# Designing a nanobody against fructose PTS transporter subunit IIA

The target was fructose PTS transporter subunit IIA from Bacillota.

Target sequence: MNKEIFNEEHILFDTTSTTQDEAFKSIASFAFEKGYVSDKEEFYNGLKQREEEATTGFKDHIAIPHSKNKAVLKPGMFLVKFANDIPWNALDQKDVKVGFALTIPEEGATEHLKLLSLIARKLIDNQFREGILNENEPNKLAEIIDEISF

Starting nanobody, numbered sequentially rather than by an antibody scheme: QVQLVESGGGLVQAGGSLRLACIASGRDFSDFAMAWFRQAPGKEREFVAAINWNGDKTYYGESVKGRFTISRDNAKNTVYLQMNRLKPEDTAVYFCAANIPFVPYASHPELALFWGQGTQVTVSS

Folding the sequences together gives this model.
Amino acid sequence: MNKEIFNEEHILFDTTSTTQDEAFKSIASFAFEKGYVSDKEEFYNGLKQREEEATTGFKDHIAIPHSKNKAVLKPGMFLVKFANDIPWNALDQKDVKVGFALTIPEEGATEHLKLLSLIARKLIDNQFREGILNENEPNKLAEIIDEISF
Amino acid sequence: QVQLVESGGGLVQAGGSLRLACIASGRDFSDFAMAWFRQAPGKEREFVAAINWNGDKTYYGESVKGRFTISRDNAKNTVYLQMNRLKPEDTAVYFCAANIPFVPYASHPELALFWGQGTQVTVSS
């Protein structure tokens, strides 16, 4: 597994967000603090613009917010666990509890978008999905995420 | 876990029409963006058309725009490709693909989650 893409320090426990807009701001700030984006406002705007095309709310309380964005310095994945259920207009109309957030550089974007497909494919697996939803210890969450072949 | 089965291919004269169908089994079809790709012998797989999970947006490759129409019936777990004014260069194996409903990516074959086995379309002059 590529630790630059994901490691235990990429897990955010968001205790305050109650809206998608707040969730996007929280994600953008976290990615900025971790050195994955050069401008948190620009990445936040990219998340919003991407969401306007079609929902990133997948199913069963999970979303995959992402942006291909000029502010992205390096590809990354962040796991966000929300304490409050977030309305997301998801495919099944359920509120979101967990987000897999992706930073996607503009250069080489197609290769980096393959991670999106890998995550989506793994999220079809009920055991994986339930594990992510129910586990709250960072090291155990990271072990579950290692099941995704990066 | 999801099987896609194409049908409706065959031999047709230039200027004719065919309607392809792709039936999904094993899963709720309404959760996917769907696409058609085609591949002629010795060539790379080419994007043909894509449709959003609820049918509200469609996209077409330039070589088929205005001649082909993609549609879906989520109650029947089926996506269709209506092919009109067929030309010999439309001869190919046509593949149905399912993707997550992130519509900007449906035209990228490397991002598809599931593929059908393909159906042959042959257009004679």
């Amino acid at each position: 597994m590529n630790k630059e893409i994901f490691n235990e320090e990429h897990i955010l426990f968001d205790t305050t967000s109650t809206t998608q807009d707040e969730a996007f701001k929280s994600i953008a700030s976290f990615a900025f603090e971790k050195g994955y984006v050069s401008d948190k406002e620009e990445f936040y705007n990219g998340l919003k613009q991407r969401e306007e095309e079609a929902t990133t709310g997948f199913k069963d309380h999970i979303a995959i917010p992402h942006s291909k964005n000029k502010a992205v310095l390096k590809p990354g994945m962040f796991l966000v666990k929300f304490a409050n259920d977030i309305p997301w207009n998801a495919l099944d109309q359920k509120d979101v509890k967990v987000g897999f957030a992706l930073t996607i550089p503009e250069e080489g974007a197609t290769e980096h978008l393959k991670l999106l497909s890998l995550i989506a494919r793994k999220l079809i697996d009920n055991q994986f999905r339930e594990g992510i939803l129910n586990e709250n210890e960072p090291n155990k969450l990271a072990e579950i995420i290692d099941e995704i072949s990066f | 876990q999801v099987q896609l089965v194409e049908s409706g291919g065959g031999l047709v004269q230039a200027g004719g029409s065919l309607r392809l169908a792709c039936i999904a089994s094993g899963r709720d079809f309404s959760d996917f963006a769907m696409a058609w790709f085609r591949q002629a012998p010795g060539k790379e797989r080419e994007f043909v058309a894509a449709i959003n999970w609820n049918g509200d947006k469609t996209y077409y490759g330039e070589s088929v725009k205005g001649r082909f129409t993609i549609s879906r019936d989520n109650a029947k777990n089926t996506v269709y490709l209506q092919m009109n004014r067929l030309k010999p260069e439309d001869t190919a194996v046509y593949f149905c693909a399912a993707n997550i409903p992130f519509v900007p990516y449906a035209s990228h074959p490397e991002l598809a989650l599931f593929w059908g086995q393909g159906t042959q379309v042959t257009v004679s002059s």

All structures and outcomes were computed by comparing predicted interfaces, not measured.

## Design 1: I100W, F102M, E110S

With I100W, F102M and E110S introduced, predicted affinity fell relative to the starting nanobody, which remained the parent. In its CDR3, Ile100 had touched target Leu116 and Ala120, Phe102 had nestled among target Thr55, Thr56, Ile64, His66 and Leu116, and Glu110 had met target Thr110 and Lys114. The variant could not be placed reliably, leaving the cause open.

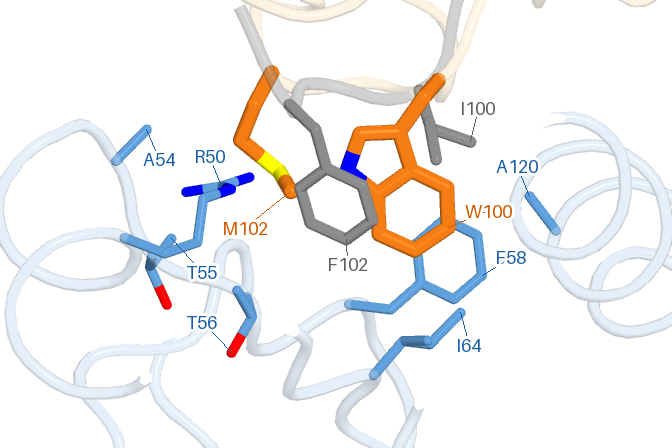
F102M and I100W near target Thr56, Ile64 and Ala120, with old side chains gray, new ones orange and target residues blue. The close-ups each come from a single predicted structure, whose polar contacts are dashed; a bond that most other predictions lack is treated as absent in the text.

## Design 2: D31P, L111Y

The D31P, L111Y variant was predicted to bind more weakly than the parent. Proline removed the charge behind the CDR1 salt bridge to target Lys59, while tyrosine enlarged a side chain lying against target Leu113 and Lys114. Either might have hurt, but no dependable pose emerged.

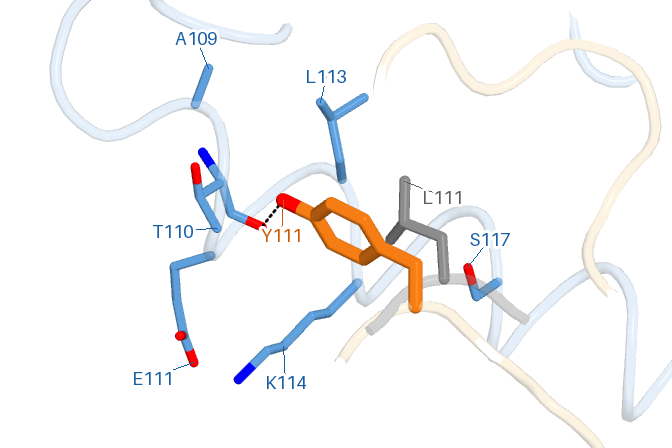
L111Y near target Leu113, Lys114 and Ser117.

## Design 3: W53D, L111S, F114Y

With W53D, L111S and F114Y, the binder was expected to bind less tightly. Its placement was uncertain. All three edits added polarity where the parent met hydrocarbon: CDR2 Trp53 at target Leu91, Leu111 at target Leu113, and Phe114 at target Ile124.

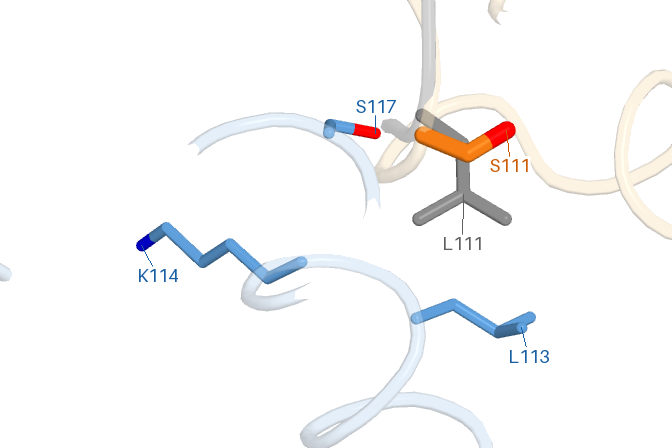
L111S near target Leu113, Lys114 and Ser117.

## Design 4: R27Y, D31Y, L113I

For R27Y, D31Y and L113I, predicted binding showed a large gain, and this design became the parent. In CDR1, Tyr27 rested on target Ile124, which arginine had only grazed. Tyr31 gave up the salt bridge but spanned target Lys59, Leu91 and Asp92. Ile113 kept leucine's contacts with target Ser117 and Arg121.

Binder Phe32 also reached target Ile124 and Phe114 reached target Arg121, although Ile100 and Phe102 each lost a contact. Broader aromatic coverage plausibly helped, but no edit was tested alone.

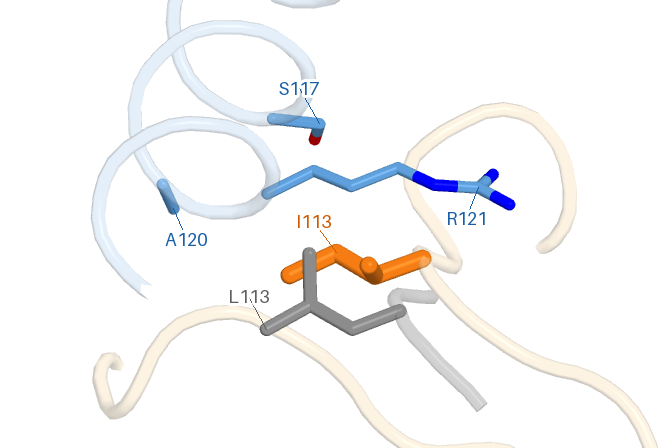
L113I near target Ser117, Ala120 and Arg121.

## Design 5: F102Y, A112V

As for F102Y and A112V, the binder ended up with better predicted binding, and both were carried forward. Phe102 had lain against target Arg50, Thr55, Thr56 and His66. Tyr102 instead met target Arg50, Glu53 and Ala54, hydrogen bonding to Glu53. Its hydroxyl offers a likely explanation, though an indirect effect of Val112, which like alanine made no stable contact, remained possible.

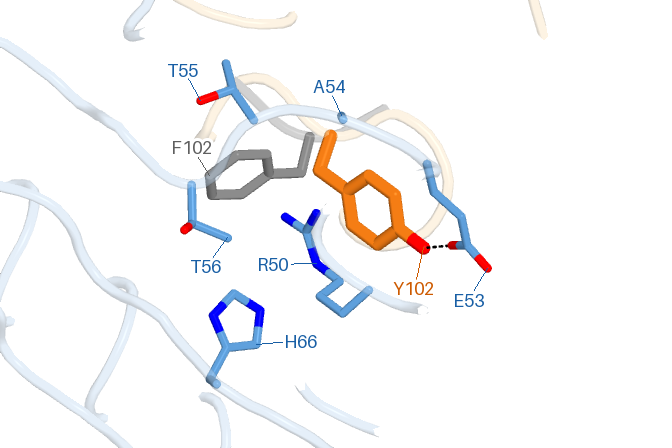
F102Y near target Arg50, Glu53 and Ala54.

## Design 6: W53K, P101W, I113N, F114D

With W53K, P101W, I113N and F114D introduced, predicted affinity fell sharply. The binder adopted another pose. Positions 53 and 101 both left target Leu91: Lys53 formed a backbone hydrogen bond with target Glu53, and Trp101 moved to target Ile64, His66 and Leu116. Polar Asn113 and Asp114 abandoned the helix bearing target Arg121, suggesting that the new contacts could not replace the old packing.

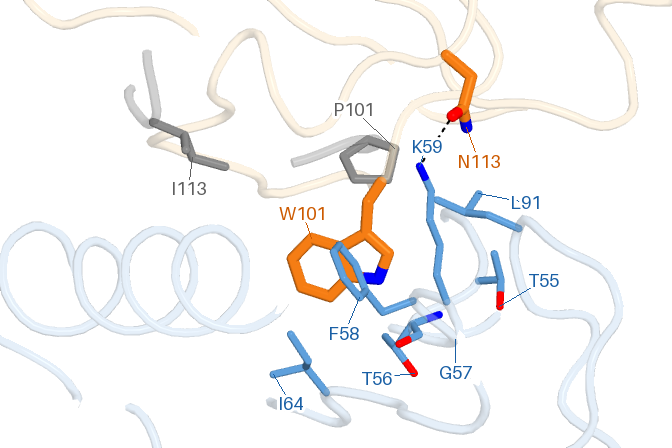
P101W and I113N with target Lys59, Ile64 and Leu91.

## Design 7: N52S, W53L, H108E

The N52S, W53L, H108E variant was predicted to bind far more weakly than the parent. Leu53 still touched target Leu91, position 52 stayed without a steady partner, and position 108 still only brushed target Thr110. The contacts did not explain the loss, although leucine offers less surface than tryptophan.

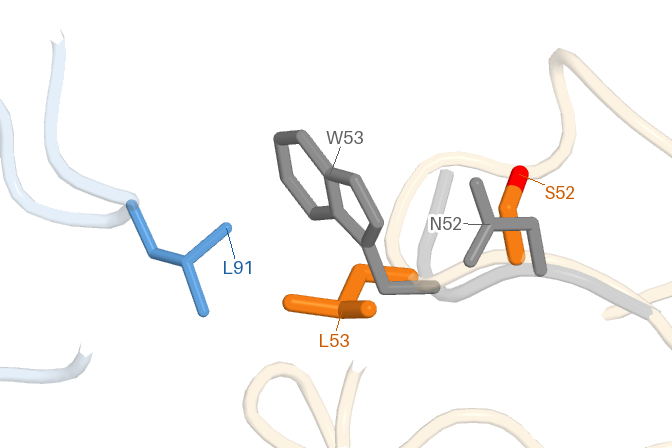
W53L and N52S near target Leu91.

## Design 8: Y27R, I100L, I113L

With Y27R, I100L and I113L, the binder was expected to bind much less tightly. Arg27 lost the contact with target Ile124 and approached target Lys59, where two positive charges could repel. Both new leucines reached target Ala120, but binder Leu113 no longer packed against target Arg121, and Tyr102 left target Ala54.

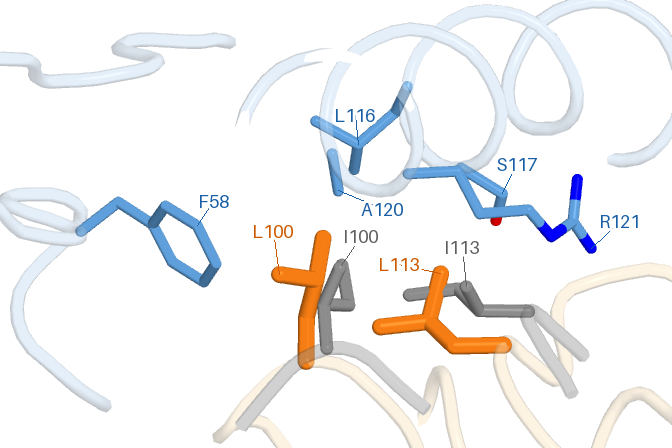
I113L and I100L near target Leu116, Ala120 and Arg121.

## Design 9: Y31D, A33V, Y102F, I113L

For Y31D, A33V, Y102F and I113L, predicted binding showed a large loss. The pose shifted. Asp31 recovered the salt bridge to target Lys59 but surrendered target Leu91 and Asp92. Phe102, lacking a hydroxyl, left target Glu53 for the pocket around Ile64 and Leu116. Binder Leu113 lost the backbone hydrogen bond to target Arg121, and Val33 found no partner. The salt bridge apparently could not offset these changes.

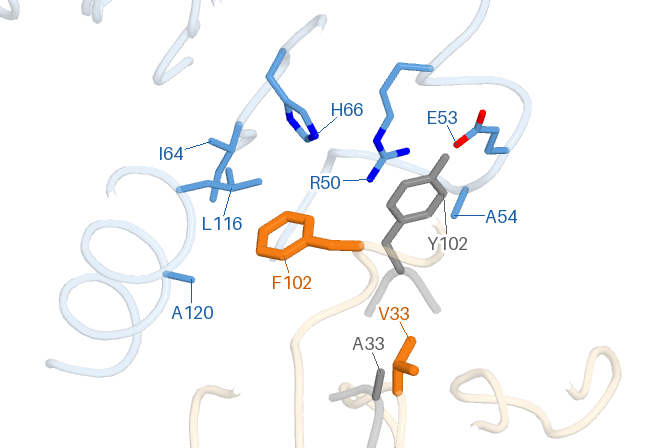
Y102F and A33V with target Glu53, Ile64 and Leu116.

## Design 10: F32W, W53I, Y105L

As for F32W, W53I and Y105L, predicted binding ended up far worse. Trp32 retained target Phe58 and Ile124, and Ile53 retained target Leu91. Tyr105, however, had hydrogen bonded to target His66 while covering target Leu113 and Leu116, and leucine did neither. Tyr102 also lost target Glu53. These losses probably outweighed new contacts, including a hydrogen bond from binder Asn99 to target Ser117.

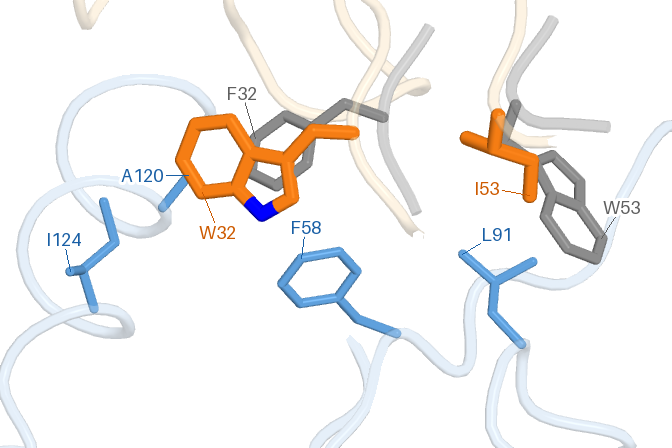
F32W and W53I near target Phe58, Leu91 and Ile124.

## Design 11: Y27W, W53L, I113S

With Y27W, W53L and I113S introduced, predicted affinity dropped steeply. Trp27 and Leu53 kept target Ile124 and Leu91, respectively. Ser113 hydrogen bonded to the backbone of target Ser117 but lost isoleucine's packing and its bond to target Arg121. Binder Leu111 also lost its backbone bond to target Ser117, suggesting a looser hold on this helix.

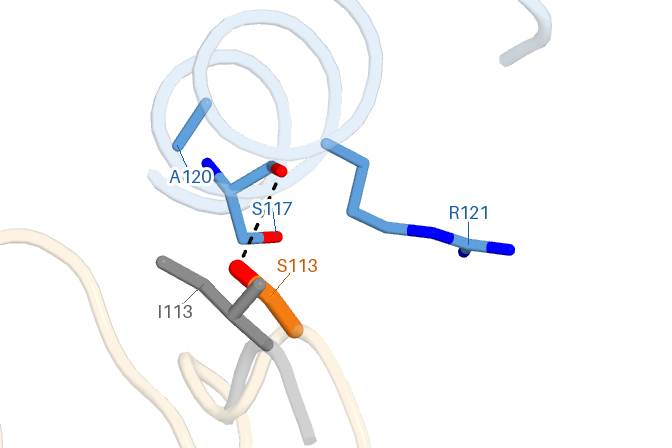
I113S near target Ser117, Ala120 and Arg121.

## Design 12: Y27W, Y105G, L111I, F114Y

The Y27W, Y105G, L111I, F114Y variant was predicted to bind much more weakly than the parent. No trustworthy pose was available to explain it. Glycine removed the whole ring that had met target His66, and isoleucine's branching near the backbone may have fitted poorly beside target Leu113.

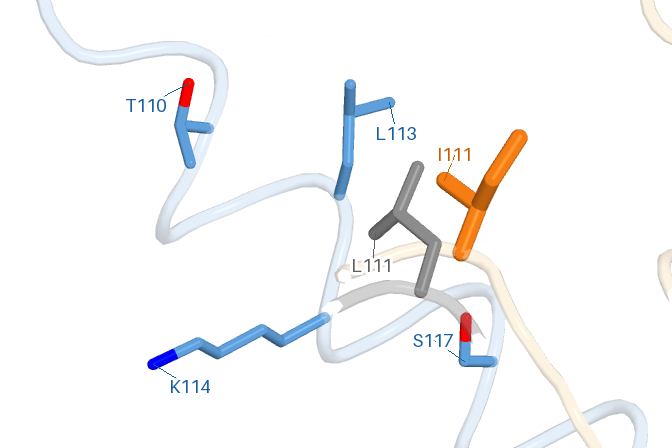
L111I near target Leu113, Lys114 and Ser117.

## Design 13: F32W, L111M, I113A

With F32W, L111M and I113A, the binder was expected to bind far less tightly. Trp32 added target Ala120, but Met111 kept only target Leu113, losing Lys114 and the backbone bond to Ser117. Small Ala113 held target Arg121 but no longer covered Ser117. Tyr102 also left target Glu53 and Ala54, so the disturbance seemed to spread along CDR3.

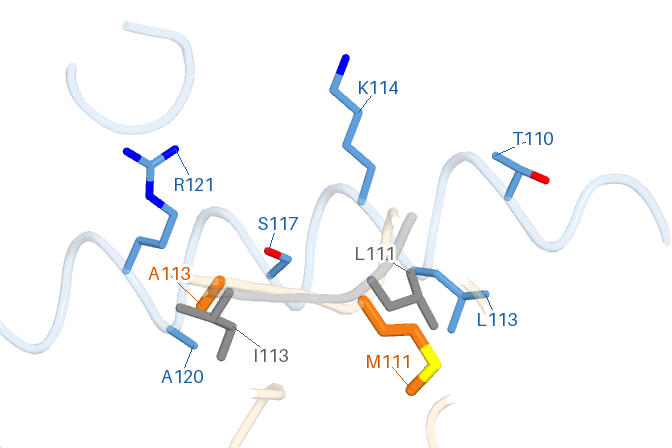
L111M and I113A near target Leu113, Ser117 and Arg121.

## Design 14: I100M, P101V, Y102A, L111Y

For I100M, P101V, Y102A and L111Y, predicted binding showed a large loss. In a shifted pose, Met100 moved from target Leu116 to Phe58, Ala120 and Ile124, while Tyr111 hydrogen bonded to target His66. Val101 lost proline's contact with target Leu91, and Ala102 could not bond to target Glu53. Losing proline's rigidity and tyrosine's reach may have let the loop slip.

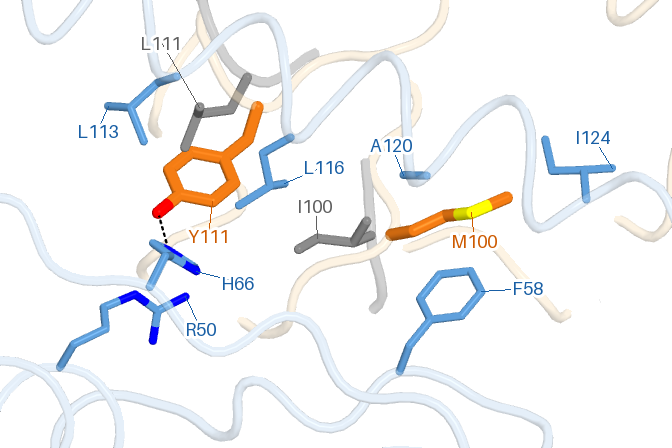
L111Y and I100M near target Phe58, His66 and Leu116, with the old binder laid onto the new pose.

## Design 15: Y105K, F114H

As for Y105K and F114H, predicted binding ended up much worse. The pose was unresolved. Lysine might have put a positive charge beside target Leu113 and Leu116, while histidine offered a more polar ring where Phe114 had met target Arg121 and Ile124.

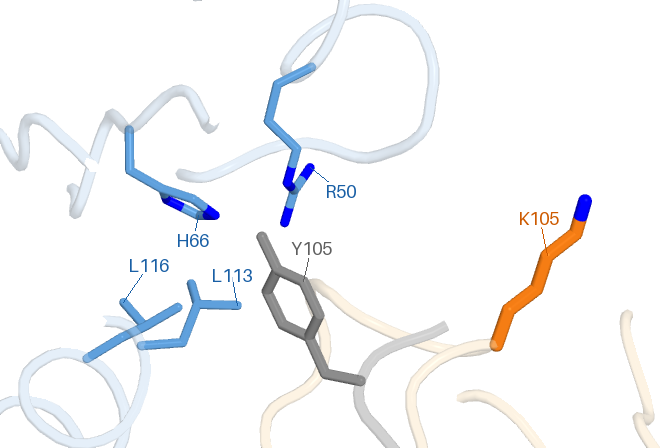
Y105K near target His66, Leu113 and Leu116, with the variant laid onto the parent's pose.

## Design 16: I100F, S107R, H108E, F114I

With I100F, S107R, H108E and F114I introduced, predicted affinity rose, and this design became the parent. Phe100 kept target Leu116 and added Ile64, plausibly filling that hydrophobic pocket better. Tyr105 gained a hydrogen bond to target Arg50. Ile113 gained target Ala120 but lost its backbone bond to target Arg121, and Ile114 kept target Arg121 while releasing Ile124. Positions 107 and 108 still made little or no contact. No single edit could be credited.

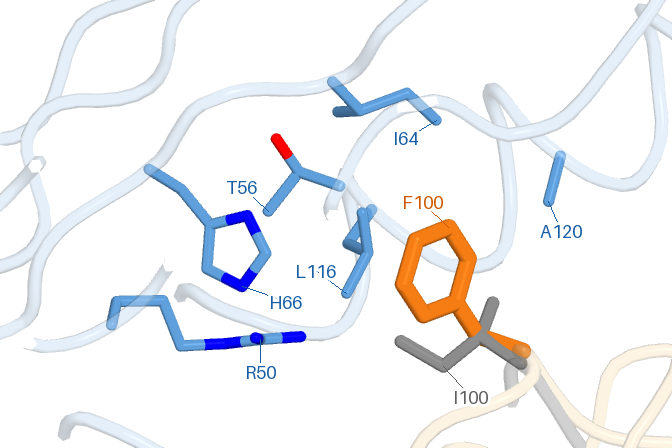
I100F near target Ile64, His66 and Leu116.

## Design 17: F32L, F100N, Y105F, E110P

The F32L, F100N, Y105F, E110P variant was predicted to bind far more weakly than the parent. The pose shifted. Leu32 lost target Ile124 and only skimmed Phe58, Asn100 lost target Ile64, and Pro110 lost target Thr110. Phe105 could not hydrogen bond to target Arg50 or His66 and lost its packing too, suggesting that the hydroxyl had helped seat the ring.

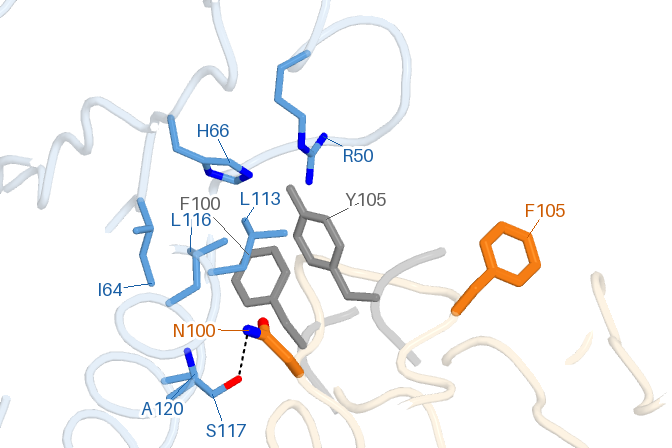
F100N and Y105F near target Arg50, Ile64, His66 and Leu116.

## Design 18: Y102Q, I113S

With Y102Q and I113S, the binder was expected to bind much less tightly. Gln102 left target Arg50, Glu53 and Ala54 for Thr56, Phe58 and the backbone of Gly57. Ser113 restored the backbone bond to target Arg121 but shed isoleucine's packing, and Tyr105 lost both hydrogen bonds. Polar groups alone apparently could not replace the larger side chains.

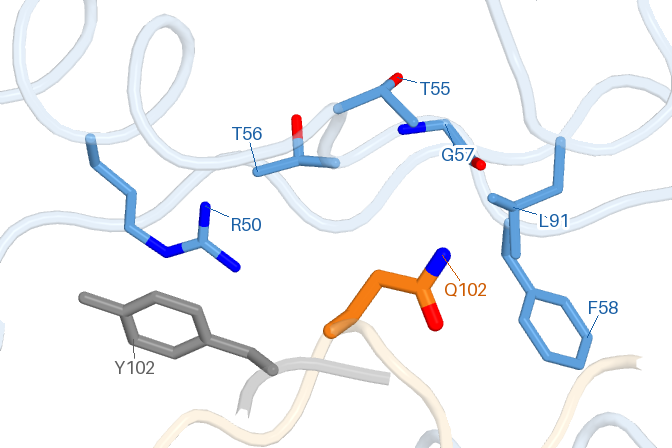
Y102Q near target Arg50, Thr56, Gly57 and Phe58, with the old binder laid onto the new pose.

## The resulting nanobody

Design 16 was best overall, with a confidently modelled interface and far stronger predicted binding than the start. It carried R27Y, D31Y, I100F, F102Y, S107R, H108E, A112V, L113I and F114I.

Final sequence: QVQLVESGGGLVQAGGSLRLACIASGYDFSYFAMAWFRQAPGKEREFVAAINWNGDKTYYGESVKGRFTISRDNAKNTVYLQMNRLKPEDTAVYFCAANFPYVPYAREPELVIIWGQGTQVTVSS

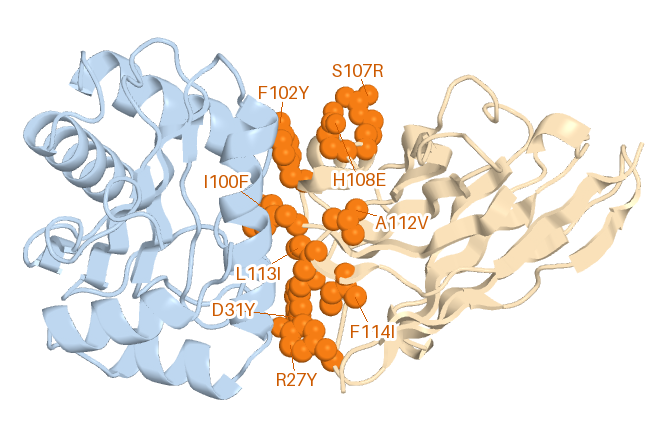
The final complex, with the target pale blue, the binder pale orange and side chains differing from the start as orange spheres.

## What this target wants from a binder

The predictions favored aromatic coverage from CDR1 and CDR2: Tyr27 on target Ile124, Tyr31 across target Lys59, Leu91 and Asp92, Phe32 on target Phe58 and Ile124, and Trp53 on target Leu91.

In CDR3, they favored Phe100 against target Ile64 and Leu116, followed by Pro101 against target Phe58 and Leu91. Positions 102 and 105 suited tyrosine, which combines a ring with a hydroxyl, the first bonding to target Glu53 and the second to target Arg50 and His66. Hydrophobic Leu111, Ile113 and Ile114 lined the target helix from Thr110 to Arg121, with binder Glu110 beside its Lys114.

The predictions disfavored designs that replaced Trp53, Tyr105 or Leu111, removed Tyr102, put small or polar residues at binder position 113, or returned arginine to position 27 near target Lys59. Because edits always came in groups, these preferences remain inferences about each position.